User: The target is a rhodanese-like domain-containing protein from Haloferula, possibly just one domain of it.

Target: MPADKLPDPASGFELSVKDVEALAPAIASGELCLVDCREQDEWDFNRITGATLVPLSSFAEAAEQVVNANKPTIVYCHHGIRSMRAASWLRSRGLEQSWSMRGGIDAWSDQIDSAVPKY

Starting antibody Fv: VH: EVQLVESGGGLVQPGGSLRLSCAASGFTFIDYVMHWVRQAPGKGLEWVAYINTLSGSTSYADSVKGRFTISADTSKNTAYLQMNSLRAEDTAVYYCARSPIFSPGGDRLDYWGQGTLVTVSS VL: DIQMTQSPSSLSASVGDRVTITCRASQSIFSSLAWYQQKPGKAPKLLIYSASSLQSGVPSRFSGSRSGTDFTLTISSLQPEDFATYYCQQGDDDPYTFGQGTKVEIK

A model of the two together, with the target as the first chain:
Amino acid sequence: MPADKLPDPASGFELSVKDVEALAPAIASGELCLVDCREQDEWDFNRITGATLVPLSSFAEAAEQVVNANKPTIVYCHHGIRSMRAASWLRSRGLEQSWSMRGGIDAWSDQIDSAVPKY
Amino acid sequence: EVQLVESGGGLVQPGGSLRLSCAASGFTFIDYVMHWVRQAPGKGLEWVAYINTLSGSTSYADSVKGRFTISADTSKNTAYLQMNSLRAEDTAVYYCARSPIFSPGGDRLDYWGQGTLVTVSS
Amino acid sequence: DIQMTQSPSSLSASVGDRVTITCRASQSIFSSLAWYQQKPGKAPKLLIYSASSLQSGVPSRFSGSRSGTDFTLTISSLQPEDFATYYCQQGDDDPYTFGQGTKVEIK
């Protein structure tokens, strides 16, 4: 799905893994930011291609670049719990086009890319 | 000084309803996720529910889903647990607790209230 | 749901002993584990978060470690105030779950 086809932020905080897969060209071009809000040890084990690690533990400081870039942003974590918190916080900082990927990298491994190991 | 004060516990018959309150002070309420955790007499801890006070997102243990509703009023710095269709197995001390919204290694309950007793008995 | 299997369910120890309590997660949670201490009639108190990080105000004789899905709470030299029940809790995914507890009693 092209970046201009993102849903109205007022309709919810989540995108499906299928929605994010369709946005891969926009992520690759830098039109959208894909953020992994897990911790370093989780990132070392697996990740989604095109993601930038911004750990939730230091998110208020580490996400300054994300807020300043002011681009549509998709956050993911293991199962979607942490990334809901991150997306919600980004919106509170004025980045209205912030979403959490439903089901996290676990759902991504199951539905999109089985080469990404589960844990 | 951080405080979490539970209230609203008491004796109730099976099938009845009860509303618990958790009044918070001494910290910025929207920086925390609020939890309810219960402990049946002589038993271990059981997580019940949480609410993200910033987004309003909630989650429930399977044992209470459809019967209990967690909510928060940020203007009063208060979390609530509405408990409907109460059963004997819901008898427990109910604690409210908080977790920082941004916590390394997932949720951690870094401050707990002293609890309020709910007894469900005929 | 992630199950937390805690062992032993109880133990007896003397002041000065090294005490070890274990929890095993039913699936990987990386470091998303906390340890709590609870004394009778009191609310639980957080000791360790992120598997090995010591909560502010907790004595350094408490430590936590992780090996895969196995987690350990260690009290290096047991003190009289350490007789309590200890719980582990996973914080990776809802429903959040606790181990069944380990009661540490004075010998």

Where is the site?

Model: It spans helices and loops, with charged Asp41, Glu42, Arg82 and Arg85 near hydrophobic Phe45, Leu56, Phe59 and Trp89. Binder residues carry VH or VL, numbered sequentially along each chain; all others are the target's. Every structure and outcome here is a computed prediction, untested by experiment.

User: VH Ile101 packs on Arg85, and VH Pro104 on Ser57. What happens to predicted binding with VH I101L/P104A?

Model: It increases, and both swaps carry forward. VH Leu101 still meets Arg85, while VH Ala104 only grazes Glu39 and Ser57. Removing proline may relax the loop, but neither swap is tested alone.

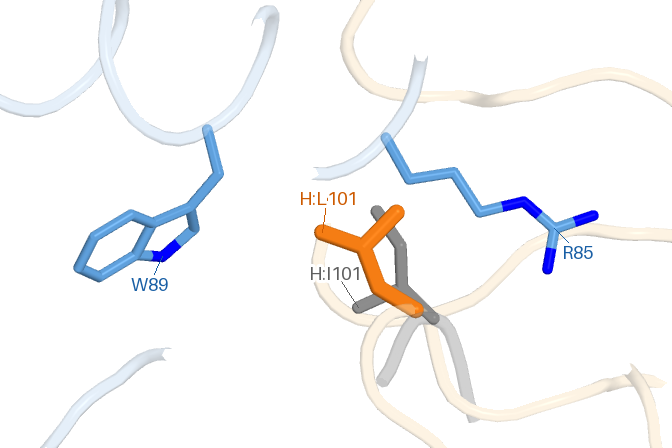
VH I101L beside Arg85 and Trp89, with the old side chain gray, the new one orange and target residues blue. Only one of the repeated predictions is pictured each time, with dashes for its possible hydrogen bonds; the discussion ignores those that don't recur across predictions.

User: Suppose VH L101P replaces that leucine against Arg85. Would that be an upgrade?

Model: No, a predicted downgrade. Proline hardly reaches Leu56 or Arg85, and new hydrogen bonds elsewhere don't compensate. The position probably needs a longer side chain or a freer backbone.

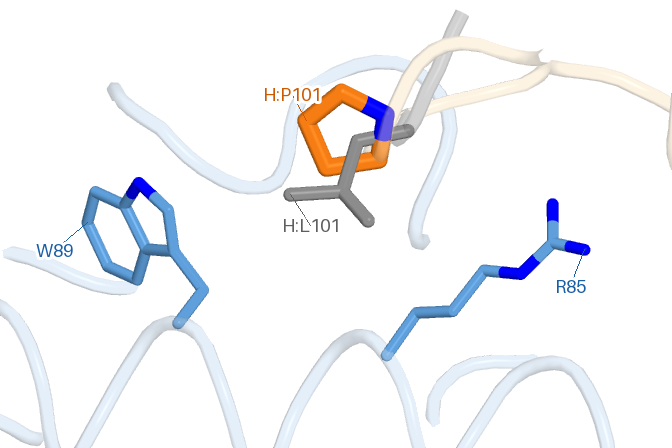
VH L101P beside Arg85 and Trp89.

User: VH Asn52 grazes Arg85 and Ser88, while VH Phe102 rests on Leu56, Phe59, Ala60 and Trp89. Does VH N52T/F102L push affinity up or down?

Model: Up, by prediction, and both stay. VH Thr52 brushes Arg85, and VH Leu102 keeps the same hydrophobic partners, so this patch apparently needs no aromatic ring. Either swap could explain the gain.

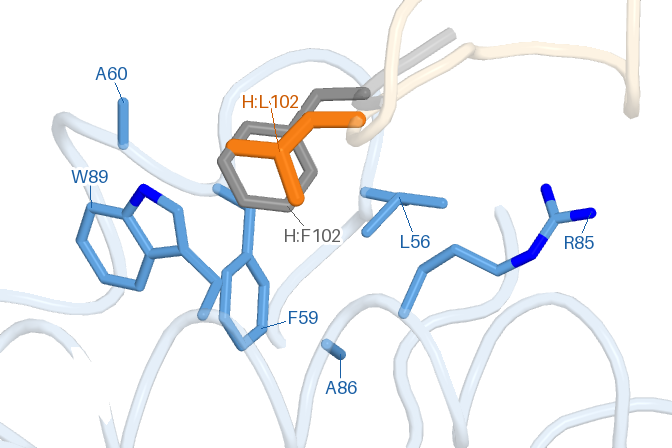
VH F102L among Leu56, Phe59, Ala60 and Trp89.

User: VH Ser55 touches Phe13, and VL Ser28 touches Tyr119. Does VH S55T with VL S28R reduce affinity?

Model: Yes, it is predicted to. VH Thr55 leaves Phe13 and just skims Ser88, while VL Arg28 trades Tyr119 for Phe45. Small residues may fit these spots better.

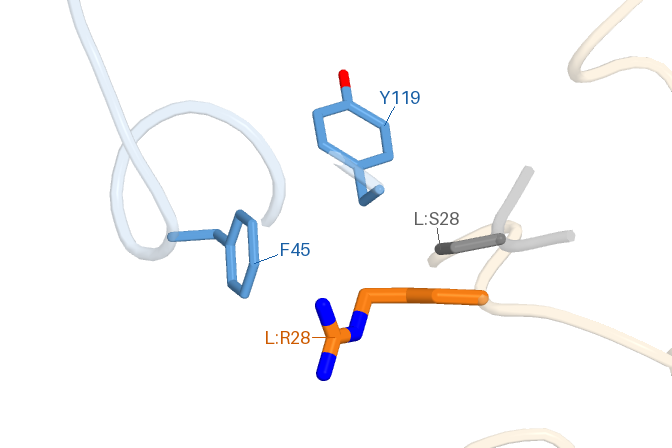
VL S28R near Phe45 and Tyr119.

User: VH Ser103 lightly touches Leu56, as VL Asp94 does Ile81. Does VH S103N with VL D94G impair binding?

Model: Yes, modelled binding is impaired. Both new residues remain marginal, and some contacts even form elsewhere, so the contacts don't explain the decline.

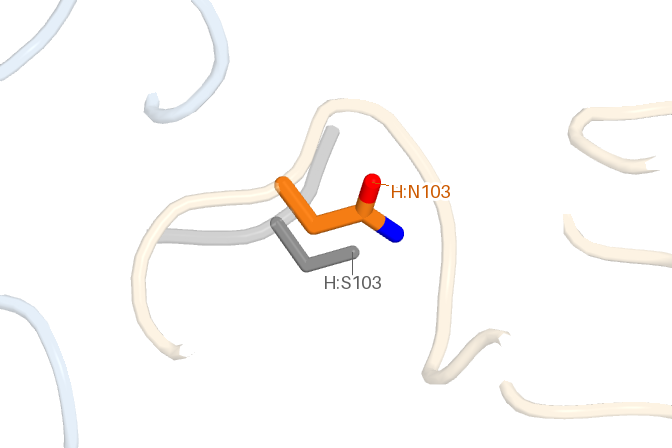
VH S103N, with no target residue close enough to draw.

User: VH Asp107 forms a salt bridge with Arg85, and VL Asp94 grazes Ile81. What happens with VH D107Y and VL D94S?

Model: Predicted binding decreases sharply, and the antibody has no reliable placement. Removing negative charges that face an arginine-bearing helix may be responsible.

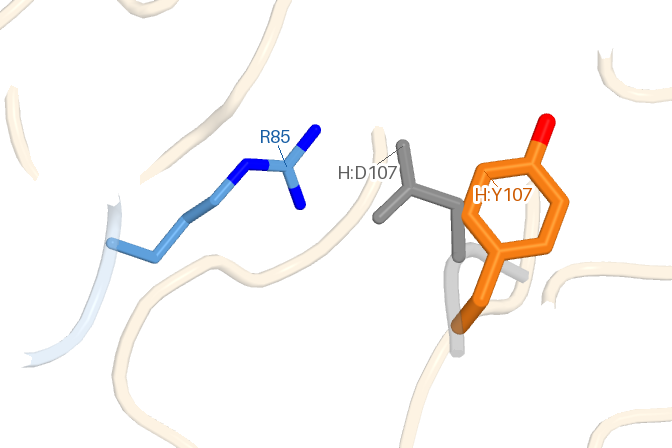
VH D107Y near Arg85, overlaid on the earlier design's pose.

User: Besides those aspartates, VH Leu101 contacts Arg85 and Trp89, and VL Asp93 contacts His79. Would VH L101R/D107A with VL D93L/D94Y be an upgrade?

Model: No, a large predicted downgrade, again with an uncertain pose. Stripping acids while adding arginine near Arg85 plausibly causes repulsion, though no single swap can be blamed.

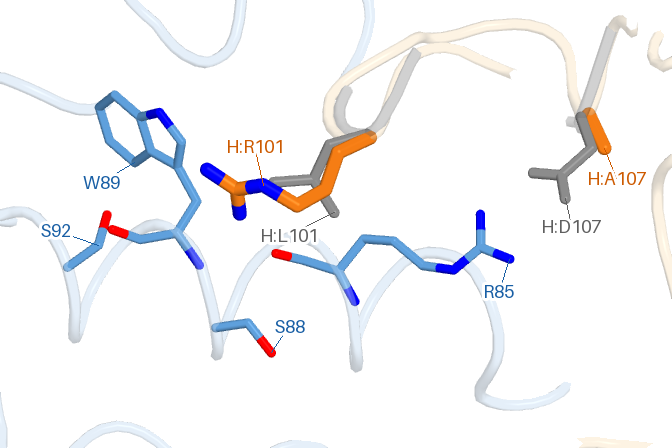
VH L101R/D107A near Arg85, Ser88, Trp89 and Ser92, overlaid on the earlier design's pose.

User: VH Gly105 makes no lasting contact. Does VH G105Y move affinity up or down?

Model: Neither direction, the prediction suggests, so glycine stays in this design. Tyrosine packs on Glu39 and Arg82, but the VH Asp107 salt bridge disappears, perhaps cancelling the benefit.

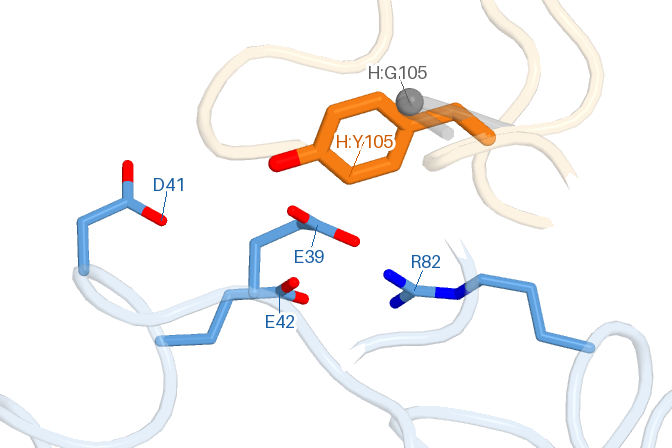
VH G105Y near Glu39, Asp41, Glu42 and Arg82.

User: VL Ser28 sits against Tyr119. Does VL S28F reduce affinity?

Model: Yes, predicted affinity falls steeply. The ring finds no stable partner, and the salt bridges from VH Asp107 to Arg85 and VL Asp92 to Arg82 both break. As with arginine here, bulk seems to disturb the fit.

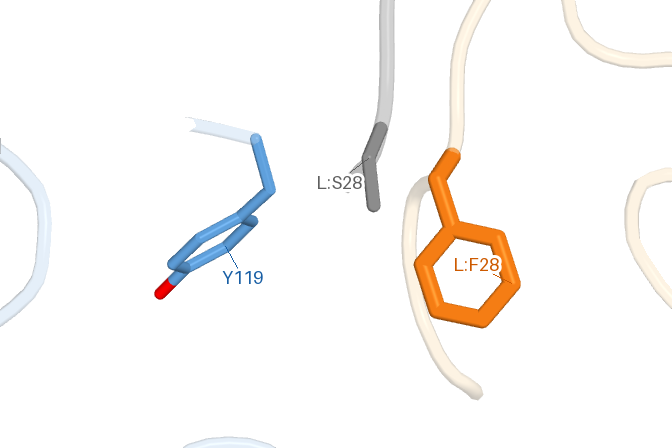
VL S28F near Tyr119.

User: VH Ser55 meets Phe13, and VL Tyr96 skims Ile81 and Arg85. Does VH S55D with VL Y96F impair binding?

Model: No, it improves predicted binding, making this the best design so far. VH Asp55 keeps Phe13 and hydrogen-bonds to Ser88, while VL Phe96 settles onto Ile81, a nonpolar neighbor that may suit a ring without a hydroxyl. Either could be helping.

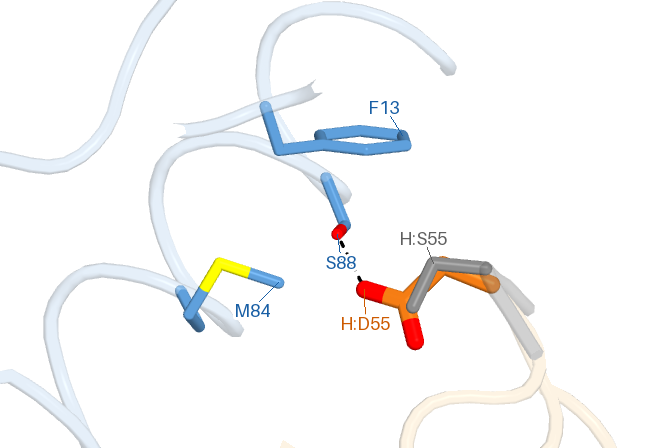
VH S55D beside Phe13, Met84 and Ser88.

User: VH Gly105 now grazes Arg82. What happens with VH G105Y in this background?

Model: Computed binding increases, and tyrosine is kept. It lies against Glu39, Asp41 and Glu42 and hydrogen-bonds to Asp41, this time without costing the salt bridge. Its value evidently depends on the surrounding residues.

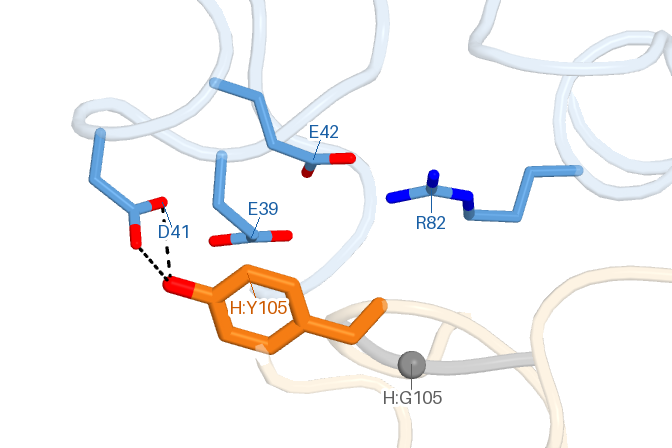
VH G105Y beside Glu39, Asp41, Glu42 and Arg82.

User: VH Asp107 pairs with Arg85, and VL Asp93 touches His79. Suppose VH D107G and VL D93P go in. An upgrade?

Model: No, a severe predicted downgrade. VL Pro93 keeps His79, but VH Gly107 holds nothing, and VH Tyr105 loses Asp41. Leaving Arg85 without a replacement partner probably contributes.

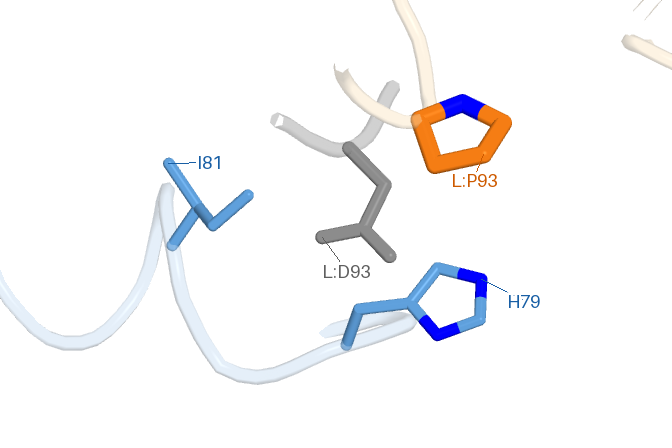
VL D93P near His79 and Ile81.

User: VH Gly106 brushes Arg82, and VL Phe30 packs on Asp41, Glu42, Phe45 and Tyr119. Does VH G106I with VL F30H send affinity up or down?

Model: Far down, in the model. VL His30 has no consistent contact, VH Ile106 scarcely reaches Arg85, and VH Leu102 loses Leu56. Histidine may be too polar for the aromatic patch, or isoleucine may distort its loop.

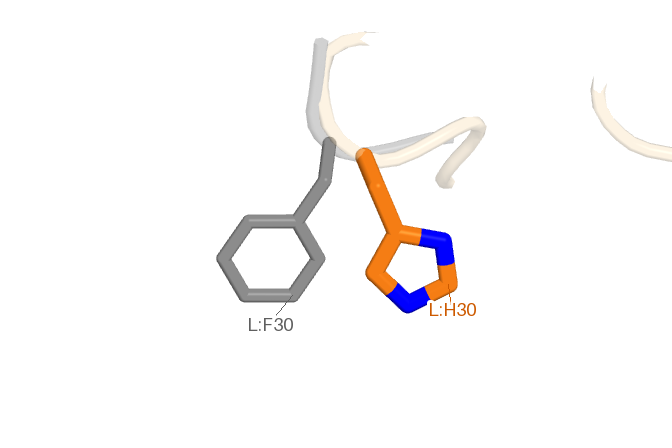
VL F30H, with the old binder overlaid on the new pose and no target residue close enough to draw.

User: VH Leu54 rests on Ser88 and Ser92, and VH Leu102 on the patch around Phe59. Does VH L54N/L102T reduce affinity?

Model: Yes, predicted affinity drops greatly. VH Asn54 hydrogen-bonds to Ser88 but loses Ser92, and VH Thr102 keeps only Leu56 and Trp89. A new hydrogen bond apparently cannot repay the lost nonpolar packing.

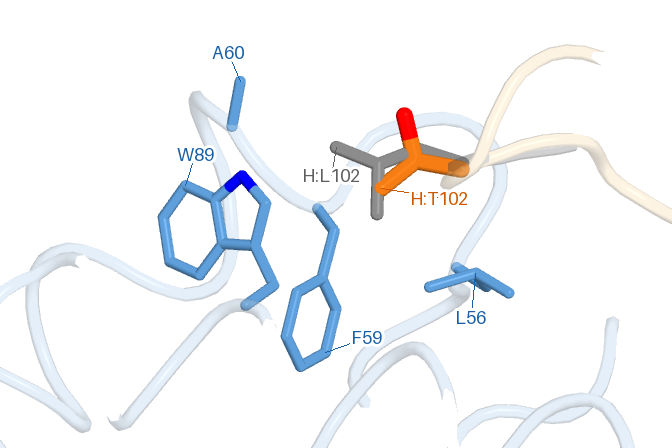
VH L102T beside Leu56, Phe59, Ala60 and Trp89.

User: VH Leu102 covers that patch, and VL Phe30 the one around Phe45. Does VH L102Q with VL F30L impair binding?

Model: Yes, predicted binding is badly impaired, with no dependable pose. Glutamine is polar and leucine lacks the broad ring, so both anchors may weaken together.

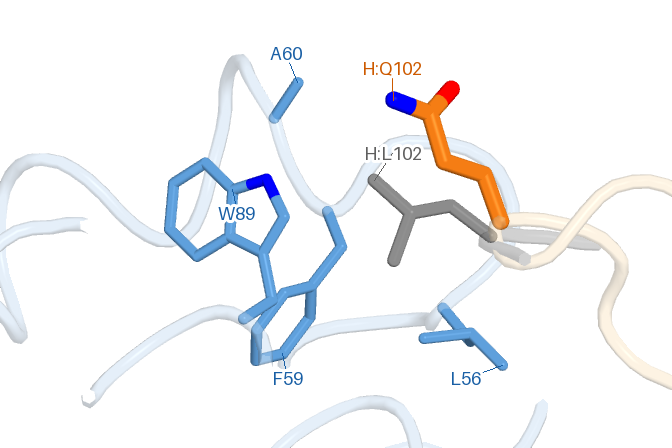
VH L102Q beside Leu56, Phe59, Ala60 and Trp89.

User: VH Thr52 grazes Arg85, and VH Ser57 grazes Met84. VH Asp55 meets Phe13 and Ser88, while VH Arg108 has no regular partner. What happens with VH T52I/D55S/S57I/R108Y?

Model: Predicted binding increases, and all are retained. VH Ile52 packs on Met84 and Arg85, and VH Ile57 on Phe13 and Met84. VH Ser55 preserves the Ser88 hydrogen bond, and VH Tyr108 stays off the target. Covering greasy Met84 is a plausible, though unisolated, cause.

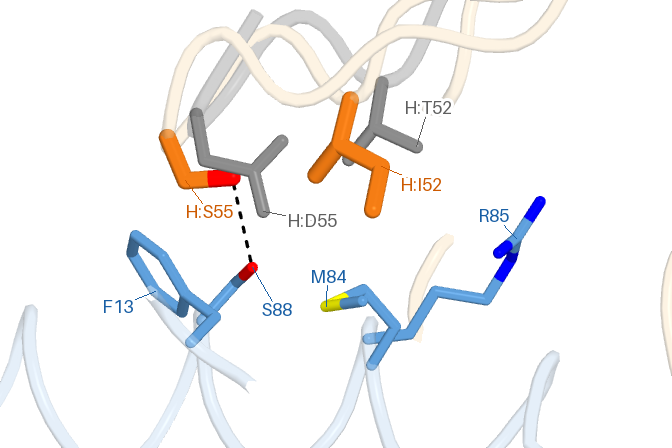
VH T52I/D55S beside Phe13, Met84, Arg85 and Ser88.

User: VH Ser103 skims Glu39, Leu56, Ser57 and Arg82, and VH Asp107 still pairs with Arg85. Would VH S103T/D107Y be an upgrade?

Model: No, more of a wash by prediction, so neither is kept. VH Tyr107 packs on Ile81 and Arg85, and VH Thr103 hydrogen-bonds to Arg85 and, backbone to backbone, to Ser57. The backbones of VH Pro100 and VH Leu101 also engage Arg85, perhaps standing in for the salt bridge.

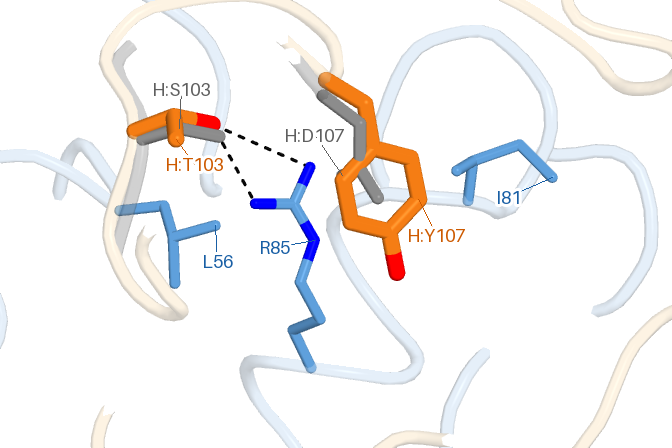
VH S103T/D107Y near Leu56, Ile81 and Arg85.

User: Which design comes out best?

Model: The one completed by VH T52I/D55S/S57I/R108Y. Relative to the start, it carries VH N52I/S57I/I101L/P104A/F102L/G105Y/R108Y and VL Y96F. It is predicted to bind far better, with a confidently modelled interface.

Its sequence: VH: EVQLVESGGGLVQPGGSLRLSCAASGFTFIDYVMHWVRQAPGKGLEWVAYIITLSGITSYADSVKGRFTISADTSKNTAYLQMNSLRAEDTAVYYCARSPLLSAYGDYLDYWGQGTLVTVSS VL: DIQMTQSPSSLSASVGDRVTITCRASQSIFSSLAWYQQKPGKAPKLLIYSASSLQSGVPSRFSGSRSGTDFTLTISSLQPEDFATYYCQQGDDDPFTFGQGTKVEIK

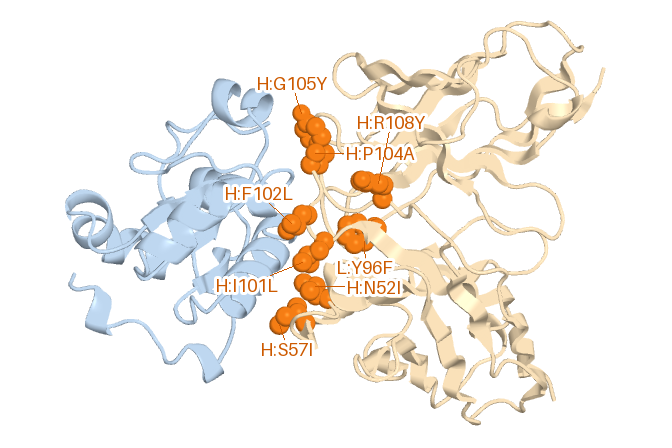
The final complex, with the target pale blue, the binder pale orange and side chains that differ from the start as orange spheres.

User: What does this target want from a binder?

Model: The predictions favor hydrophobic anchors, with VH Leu102 on Leu56, Phe59, Ala60 and Trp89, and VL Phe30 against Phe45 and Tyr119. Nonpolar support comes from VH Leu101 along Arg85, VH Leu54 by Ser88 and Ser92, VH Ile52 and VH Ile57 over Met84, and VL Phe96 on Ile81.

They also favor polar partners, namely VL Asp92 for Arg82, VH Asp107 or substitute hydrogen bonds for Arg85, and serine or aspartate at VH 55 for Ser88. In the right background, VH Tyr105 adds a hydrogen bond to Asp41.

They disfavor bulk at VL 28, proline at VH 101, and designs that make the anchors polar or remove several acids at once, although most of those warnings rest on combined swaps.